# Substitutions in a nanobody against a Blautia Hpt domain-containing protein

The starting design was a 124-residue nanobody (VHH) set against a helical face of an Hpt domain-containing protein from Blautia. All complexes here were modelled, and all binding outcomes are predictions, not measurements.

Target: MNLAECYGEMGADYQGTMQRLCSEKLIERIVLKFLEDPSFGQLQEGLEMHNHQQAFQAAHTLKGISQNLGFTKLGEASAELTDSLRKALDSTAYVQFEQVKSEYTTAIRTIEKYREGK

Starting nanobody: QVQLQESGGGLEQAGDSLRLSCAASGLPSGNALLGWFRQAPGKEREFVAYIRLISDYTYYTNSVKGRFTISRDNAKNTVYLQMNSLKPEDTAVYYCARQRPGVPGIIAEDYWYWGQGTQVTVSS

Here is the predicted structure of the unmutated complex.
């Protein structure tokens, strides 16, 4: 599986990301680095501990990283959650987190599959 | 506190199978790796396999691919290493380990928490 196919499998925007970053090697490096990013773990922990500030900061960071990498589905889910958390930590945020978790899981699994196939 | 306890080691003959268990506690993390490492006498610890706890994605070092399978219980507190077609070269102390966040998870330095180890000995 090549990098464009990796993006296609997760429904991400390879073309837009290539236009912004202008280097497939750079995109590959930052996509693989995403496996190491702590934002999702910090978001999950923040929600589990009812720590509104931690959850908001982590969701906002995950949104920014996802948008920079062209991870359209994860970026949109993270943006929706970030907007809700800006207002309050309530049941809406916990429901929206499940979509973030689903998209994050898909992205992580796809990137690992790409890395193993290299 | 994170606690890891390996079990299931023993003396086997070449070609036999053995199943190791790692009981893990104290770890509320969705995107972490639980890995198996091994250390033969006089050698450094070497990576064997990991499982990513959020997705159940598994990754293996080349020397064990097709022979070893990492899996976990639905209760998600125990990870297994099924070792088939054992060879004398598999003789080692086997450790389970929990990843520190934000690292690739394929070298020992990427792991914070370690079990005590369980001995696997494979005779020809």
């Amino acid at each position: 599986m090549n990098l464009a196919e990796c993006y296609g499998e997760m429904g991400a925007d390879y073309q837009g990301t290539m236009q912004r970053l202008c280097s497939e090697k750079l995109i590959e490096r930052i996509v693989l680095k995403f496996l190491e990013d702590p934002s999702f773990g910090q978001l999950q922990e923040g929600l589990e501990m009812h720590n509104h500030q931690q959850a908001f900061q982590a969701a906002h960071t995950l949104k920014g990283i996802s948008q920079n990498l062209g991870f359209t589905k994860l970026g949109e889910a993270s943006a929706e959650l970030t907007d809700s958390l800006r207002k309050a930590l309530d049941s809406t945020a916990y429901v929206q987190f499940e979509q973030v978790k689903s998209e994050y899981t898909t992205a992580i699994r796809t990137i690992e599959k790409y890395r193993e196939g290299k | 506190q994170v606690q890891l306890q390996e079990s299931g080691g023993g003396l086997e003959q070449a070609g036999d199978s053995l199943r190791l268990s790692c009981a893990a506690s104290g770890l509320p993390s969705g995107n972490a790796l639980l890995g198996w490492f091994r250390q033969a006498p006089g050698k450094e610890r070497e990576f064997v396999a990991y499982i990513r706890l959020i997705s159940d994605y598994t990754y293996y070092t080349n020397s064990v691919k097709g022979r070893f399978t990492i899996s976990r219980d639905n209760a998600k507190n125990t990870v297994y290493l099924q070792m088939n077609s054992l060879k004398p070269e598999d003789t080692a102390v086997y450790y389970c380990a929990r990843q520190r966040p934000g690292v690739p998870g394929i070298i020992a330095e990427d792991y914070w928490y370690w079990g005590q180890g369980t001995q696997v000995t494979v005779s020809s």

Numbering is sequential along each chain, and substitutions always refer to the nanobody. In CDR1, the Gly30 backbone hydrogen-bonded to target Gln44, while Asn31 packed and hydrogen-bonded against target Tyr104. In CDR2, Ile54 lay on target Phe40 and Tyr104, and the Ser55 backbone bonded to target Arg109. Nanobody Tyr50, Arg52, Tyr57 and Tyr59 lined the target stretch from Ile108 to Glu116, with Arg52 forming a salt bridge to Glu112.

## Trial 1: Y57W+Y59N

In CDR2, Tyr57 packed against target Glu112 and Lys113 and hydrogen-bonded to Glu116, which nanobody Tyr59 also touched. Y57W+Y59N probably made little difference to binding, and the starting design remained the current lead.

Trp57 covered all of those target residues without the hydrogen bond, while Asn59 made no lasting contact. Nanobody Ser55 replaced Tyr50 as a hydrogen-bond partner of target Glu112. The gains and losses may have cancelled.

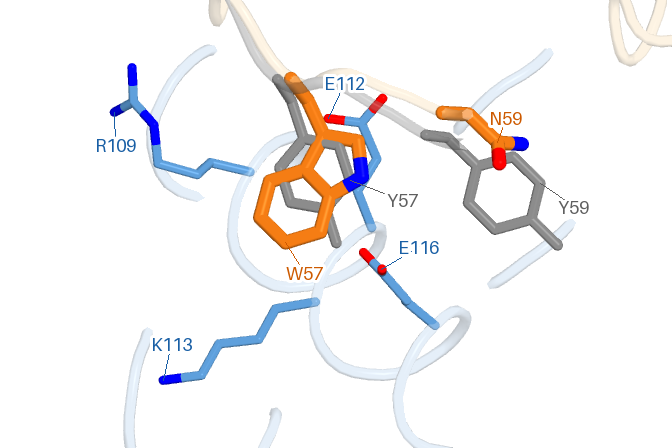
Y57W+Y59N near target Glu112, Lys113 and Glu116, with old side chains gray, new ones orange and target residues blue. These views use one predicted model apiece and draw its polar contacts as dashes; the text counts only contacts that most of the models share.

## Trial 2: P104S+W112D

In CDR3, Pro104 grazed target Glu36 and Arg115, and Trp112 had no steady contact. The predicted change in binding for P104S+W112D was an increase, making this the current lead.

Ser104 only brushed target Glu36, and Asp112 stayed off the interface, so the contacts don't explain the gain. Removing proline's backbone constraint may have let the loop settle differently.

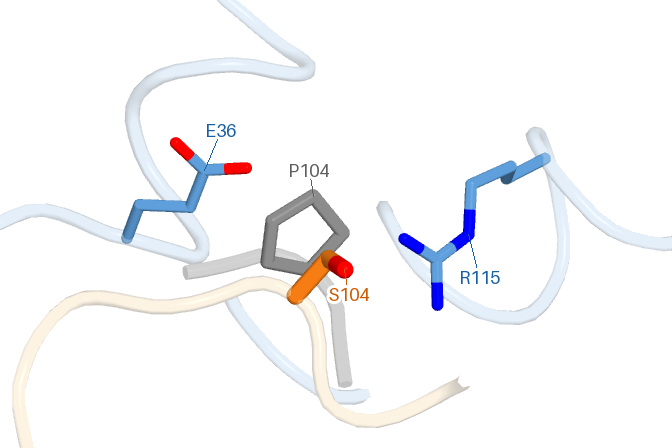
P104S beside target Glu36 and Arg115.

## Trial 3: N31E+R52Y

Asn31 in CDR1 hydrogen-bonded to the target's Leu35 backbone and to Tyr104, against which it also packed. Arg52 in CDR2 lay on target Ile108 and paired with Glu112, close to the like-charged Arg115. The takeaway for N31E+R52Y was that predicted binding deteriorated sharply, and it was dropped.

The variant could not be placed reliably. Tyrosine cannot form a salt bridge, and glutamate lacks the amide donor that a backbone carbonyl needs, so either could have been responsible.

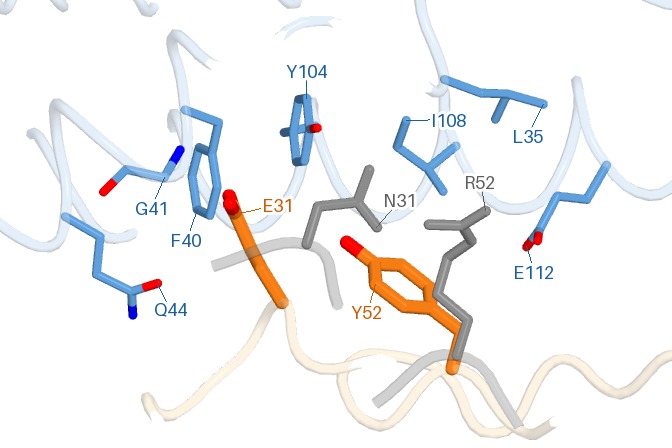
N31E+R52Y overlaid on the earlier pose, near target Leu35, Tyr104 and Glu112.

## Trial 4: P28I+S55T+Q99R+I107T

Ser55 in CDR2 rested on target Arg109. Pro28 in CDR1, and Gln99 and Ile107 in CDR3, had no steady contacts. With P28I+S55T+Q99R+I107T, the modelled interaction was greatly reinforced, and the variant became the current lead.

Thr55 packed against target Ile108, Arg109 and Glu112 and hydrogen-bonded to Glu112, while Arg99 formed a salt bridge with target Glu36. Ile28 and Thr107 stayed clear. Nanobody Leu27 reached target Glu45 and Met49, and Arg52 bonded to the target's Leu35 backbone, though Ser29 and Tyr50 lost hydrogen bonds. Threonine's added methyl and the new charge pair are plausible contributors, but neither was tested alone.

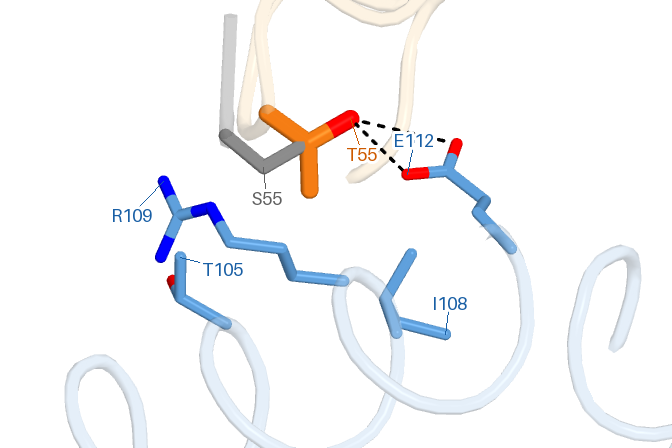
S55T among target Ile108, Arg109 and Glu112.

## Trial 5: S29G+L33G+G102D+S104A

In CDR1, Ser29 packed against target Gln44 and Leu33 skimmed target Glu36. In CDR3, Gly102 also skimmed that glutamate, and Ser104 packed against it. Predicted recognition of the target was much poorer in this variant, which was discarded.

No dependable pose emerged. Asp102 would bring a negative charge near target Glu36, and the new glycines may have loosened CDR1.

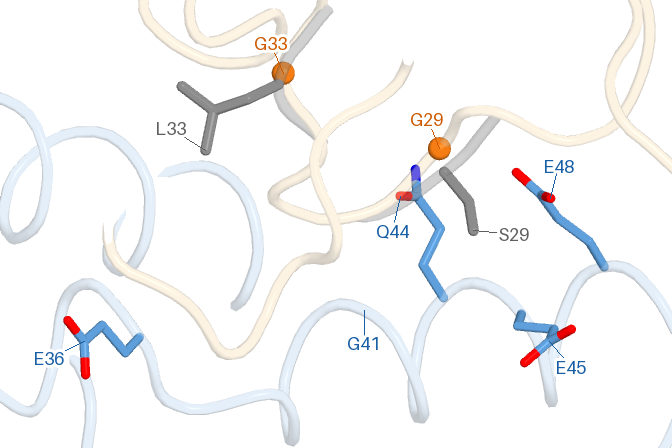
S29G+L33G with target Glu36, Gln44 and Glu48.

## Trial 6: S29G+I54F

Ser29 lay against target Gln44, and Ile54 in CDR2 sat on target Phe40, Tyr104 and Thr105. The binder bearing S29G+I54F was expected to stick far less well than the current lead, which was kept.

Its position on the target was uncertain. A phenyl ring may not fit where isoleucine did, although S29G, shared with the previous trial, could also account for the loss.

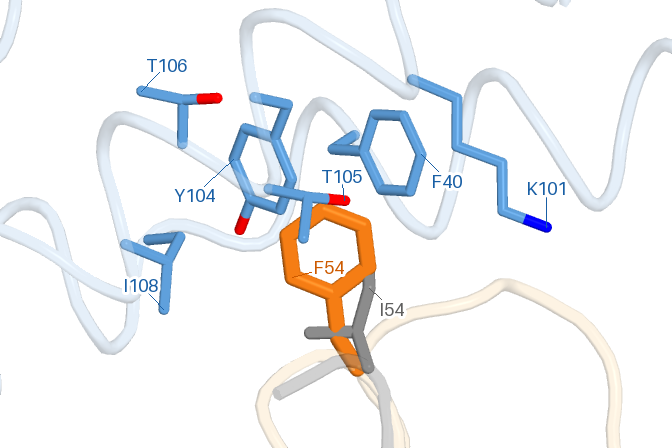
I54F overlaid on the earlier pose, beside target Phe40, Tyr104 and Thr105.

## Trial 7: T55F+R99V

Thr55 nestled among target Ile108, Arg109 and Glu112, hydrogen-bonding to the last, and Arg99 paired with target Glu36. T55F+R99V probably impaired binding severely and was not retained.

The modelling gave no trustworthy complex. Phenylalanine adds bulk and lacks the hydroxyl, while valine has neither arginine's charge nor its reach, so both polar links were presumably lost.

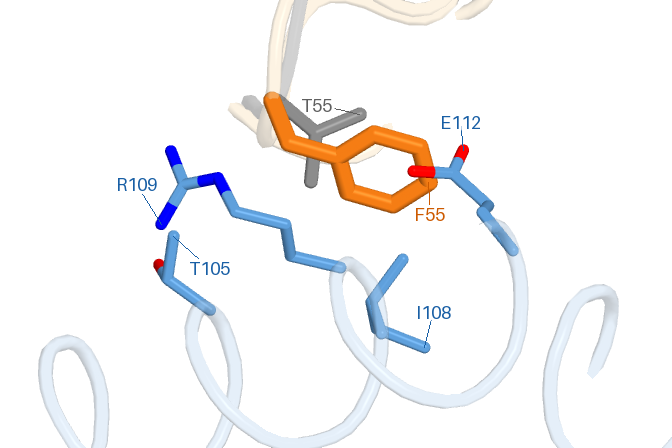
T55F overlaid on the earlier pose, near target Ile108, Arg109 and Glu112.

## Trial 8: A32V+Y111F

Neither Ala32 in CDR1 nor Tyr111 in CDR3 touched the target consistently. The computed change in binding for A32V+Y111F was an increase, and this became the current lead.

The new residues made no steady contact either. Nanobody Ser29 regained a hydrogen bond to target Glu48, while Leu27 left target Met49 and Ser104 eased away from target Glu36. The benefit was probably indirect, perhaps through packing that supports the loops.

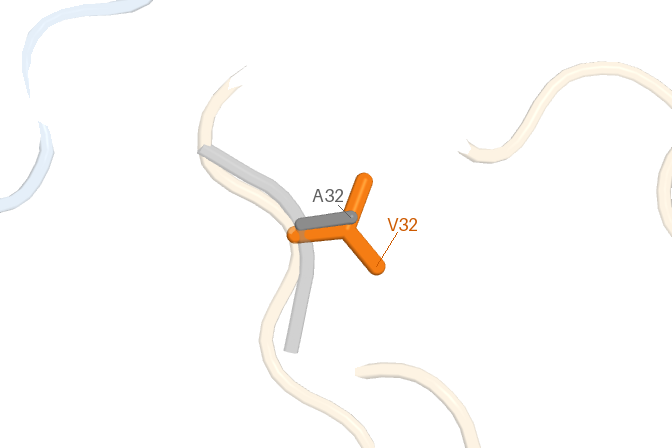
A32V, with no target residue near enough to be drawn.

## Trial 9: G30F+N31D+R99L+G105S

The Gly30 backbone bonded to target Gln44, Asn31 engaged target Leu35 and Tyr104, and Arg99 paired with target Glu36. Gly105 in CDR3 had no steady contact. Here the takeaway was that predicted binding deteriorated, so the current lead stood.

Phe30 kept the backbone bond. Asp31 packed against target Phe40 and Tyr104 and still bonded to the tyrosine, but no longer to Leu35. Leu99 and Ser105 made no lasting contact, and nanobody Arg52 also lost a salt bridge to target Glu36. Leaving that glutamate without its arginines may have outweighed new packing by nanobody Ile28 on target Glu48 and Met49.

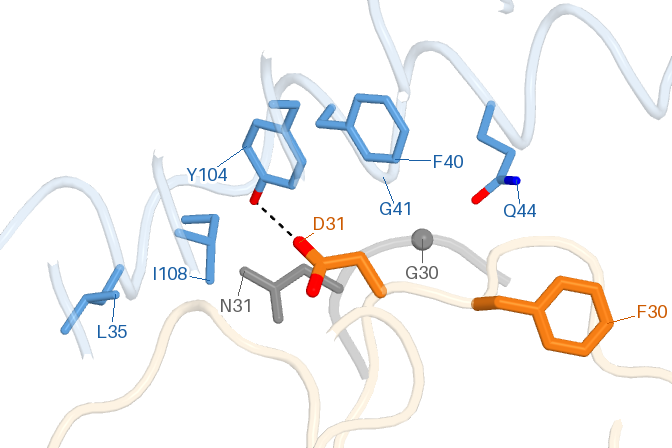
G30F+N31D near target Leu35, Phe40, Gln44 and Tyr104.

## Trial 10: G30S+S104L

Gly30 held target Gln44 through its backbone, and Ser104 in CDR3 lightly touched target Glu36. G30S+S104L badly undermined the modelled interaction and was set aside.

Ser30 added a hydrogen bond to target Gln44, and Leu104 packed against target Glu36. However, nanobody Leu27 lost target Glu45, now touched by Ile28, and Ser29 lost target Gln44 and Glu48. CDR1 may have shifted unfavorably, or leucine may have shielded the carboxylate from water without offering it a polar partner.

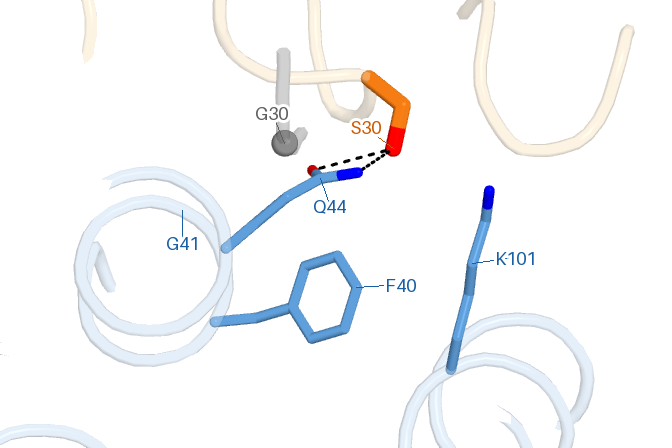
G30S beside target Phe40, Gly41 and Gln44.

## Trial 11: N31L+I54N+Y57K+V103Y

Asn31 bonded to target Leu35 and Tyr104, Ile54 covered target Phe40, Tyr104 and Thr105, and Tyr57 leaned on target Glu112. Val103 in CDR3 grazed target Glu36. Recognition was predicted to be far poorer in this variant, and the current lead stayed.

No convincing pose was found. Leu31 cannot make side-chain hydrogen bonds, and Asn54 would put a polar amide on an aromatic patch, so both plausibly mismatched their surroundings.

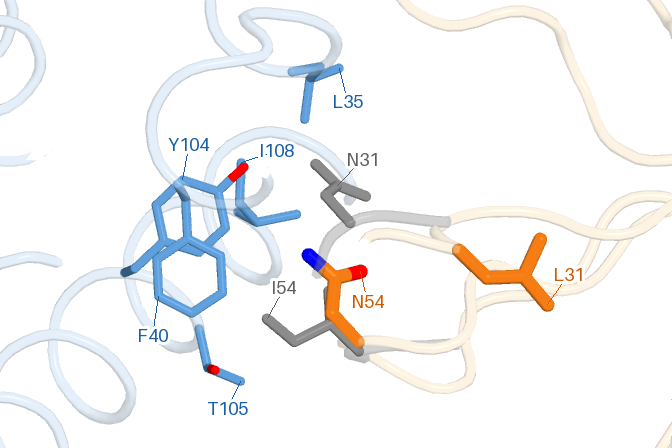
N31L+I54N overlaid on the earlier pose, around target Leu35, Phe40 and Tyr104.

## Trial 12: Y50Q+R52K+Y57D+S104W

Tyr50 in CDR2 hydrogen-bonded to target Arg115, and Arg52 bridged target Glu36 and Glu112 while bonding to the Leu35 backbone. Tyr57 lay on target Glu112, and Ser104 brushed target Glu36. This binder was predicted to stick much worse than the current lead and went no further.

Its placement was unresolved. Lysine keeps the charge but may not span partners as arginine's broad guanidinium does, and Asp57 would face an acidic surface.

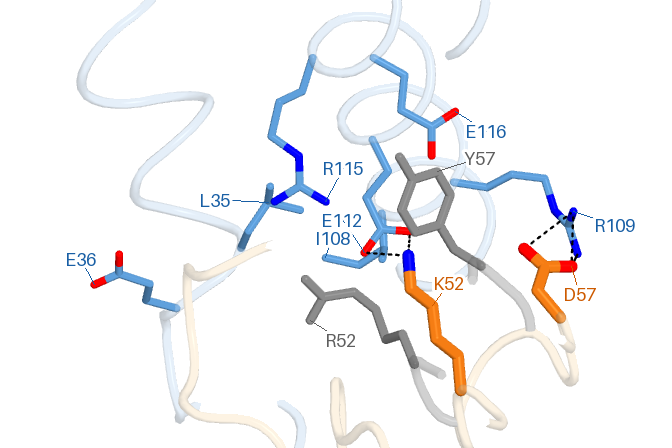
R52K+Y57D with target Leu35, Glu36, Glu112 and Glu116.

## Trial 13: N31L+Y50M+R52N+Y57K

Asn31 and Arg52 both bonded to the target's Leu35 backbone, with Asn31 also on target Tyr104 and Arg52 between target Glu36 and Glu112. Tyr50 met target Arg115, and Tyr57 met target Glu112. The combination probably impaired binding heavily and was rejected.

The complex could not be modelled with confidence. Leu31, Met50 and the short, neutral Asn52 would strip out much of the polar network, which Lys57 apparently could not offset.

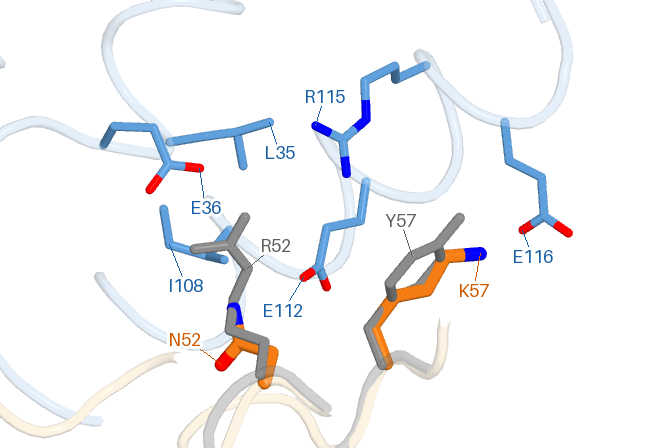
R52N+Y57K overlaid on the earlier pose, near target Glu36, Glu112 and Glu116.

## Trial 14: G30P+G102F

Both glycines hydrogen-bonded through their backbones, Gly30 to target Gln44 and Gly102 to the main chain of target Glu36. The predicted change in binding was a large decrease, leaving the current lead in place.

There was no reliable pose to inspect. Proline has no backbone NH and restricts loop shape, while Phe102 may have blocked the close approach of the main chains.

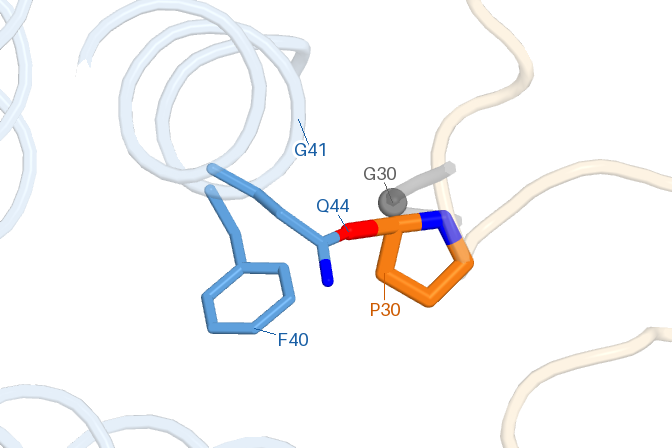
G30P beside target Phe40, Gly41 and Gln44.

## Trial 15: L27F+Y50R+G102S+V103A

Leu27 in CDR1 packed against target Glu45, and Tyr50 bonded to target Arg115. Gly102 bonded to the target's Glu36 backbone, and Val103 just reached that residue. The takeaway was a steep deterioration in predicted binding, and nothing was carried forward.

The binding geometry was unclear. Arg50 would face the like-charged target Arg115, and even serine may be too large at nanobody position 102.

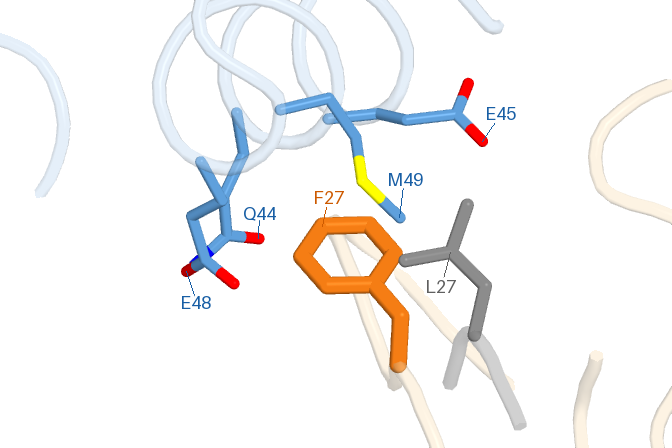
L27F near target Glu45, Glu48 and Met49.

## Trial 16: I54R+T55I

Ile54 occupied the target's Phe40, Tyr104 and Thr105 patch. Thr55 packed against target Ile108, Arg109 and Glu112 and bonded to that glutamate. With I54R+T55I, the predicted interaction was severely undermined, and the current lead was retained.

The variant found no credible pose. Arg54 would put a charge on a largely nonpolar patch, and Ile55 keeps threonine's branching but loses its hydroxyl.

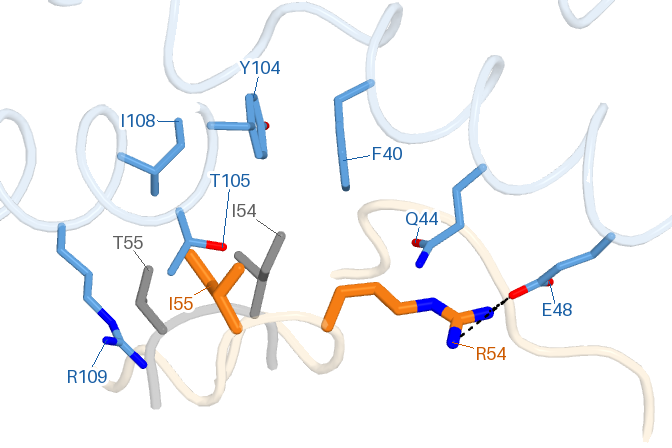
I54R+T55I among target Phe40, Tyr104, Ile108 and Arg109.

## Trial 17: T55H+Y57H

Thr55 fitted against target Ile108, Arg109 and Glu112, with a hydrogen bond to Glu112, on which nanobody Tyr57 also packed. Computed recognition was far poorer in the T55H+Y57H variant, so it was not adopted.

His55 still bonded to target Glu112 but packed only against Arg109. His57 touched target Glu112 and Glu116 and bonded to the latter. The lost packing around target Ile108 may have mattered more than the added hydrogen bond.

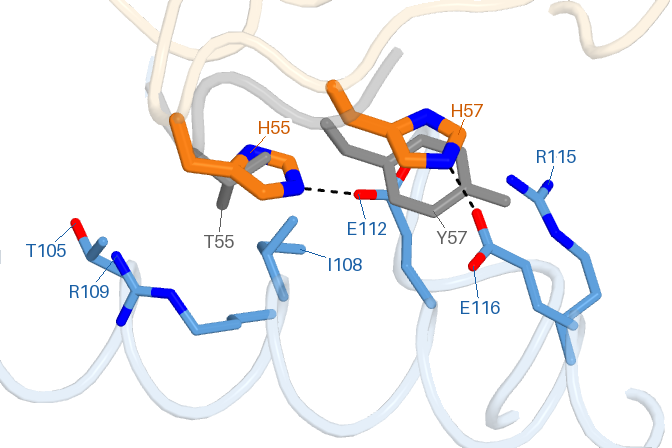
T55H+Y57H along target Ile108, Arg109, Glu112 and Glu116.

## The final design and what the target wants

The best design came from trial 8 and carried P28I+A32V+S55T+Q99R+P104S+I107T+Y111F+W112D. It was predicted to bind far better than the start, with a confidently modelled interface.

Final nanobody: QVQLQESGGGLEQAGDSLRLSCAASGLISGNVLLGWFRQAPGKEREFVAYIRLITDYTYYTNSVKGRFTISRDNAKNTVYLQMNSLKPEDTAVYYCARRRPGVSGITAEDFDYWGQGTQVTVSS

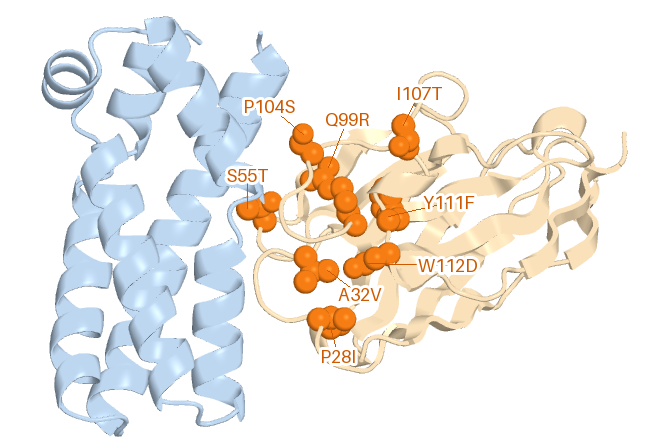
The final complex, with the target pale blue, the nanobody pale orange and side chains that differ from the start as orange spheres.

Substitutions were always tested in groups, so preferences at single positions are inferences. In CDR2, the predictions favor Arg52 spanning target Glu36 and Glu112, a branched hydrophobic Ile54 on target Phe40 and Tyr104, and a compact, hydroxyl-bearing Thr55 between target Ile108 and Glu112. Alongside them, Tyr50 offers target Arg115 an uncharged partner, and position 57 suits a large aromatic.

In CDR1, they favor Leu27 against target Glu45, small residues at 29 and 30 beside target Gln44, and Asn31's amide linking target Leu35 and Tyr104. In CDR3, they favor Arg99 and Gly102 at target Glu36, with serine at nanobody position 104.

The predictions argue against removing either arginine, placing acids near the target's glutamates, making position 54 polar, or adding bulk at nanobody positions 30, 55 and 102. An extra hydrogen bond did not ensure better predicted binding when neighboring packing was lost.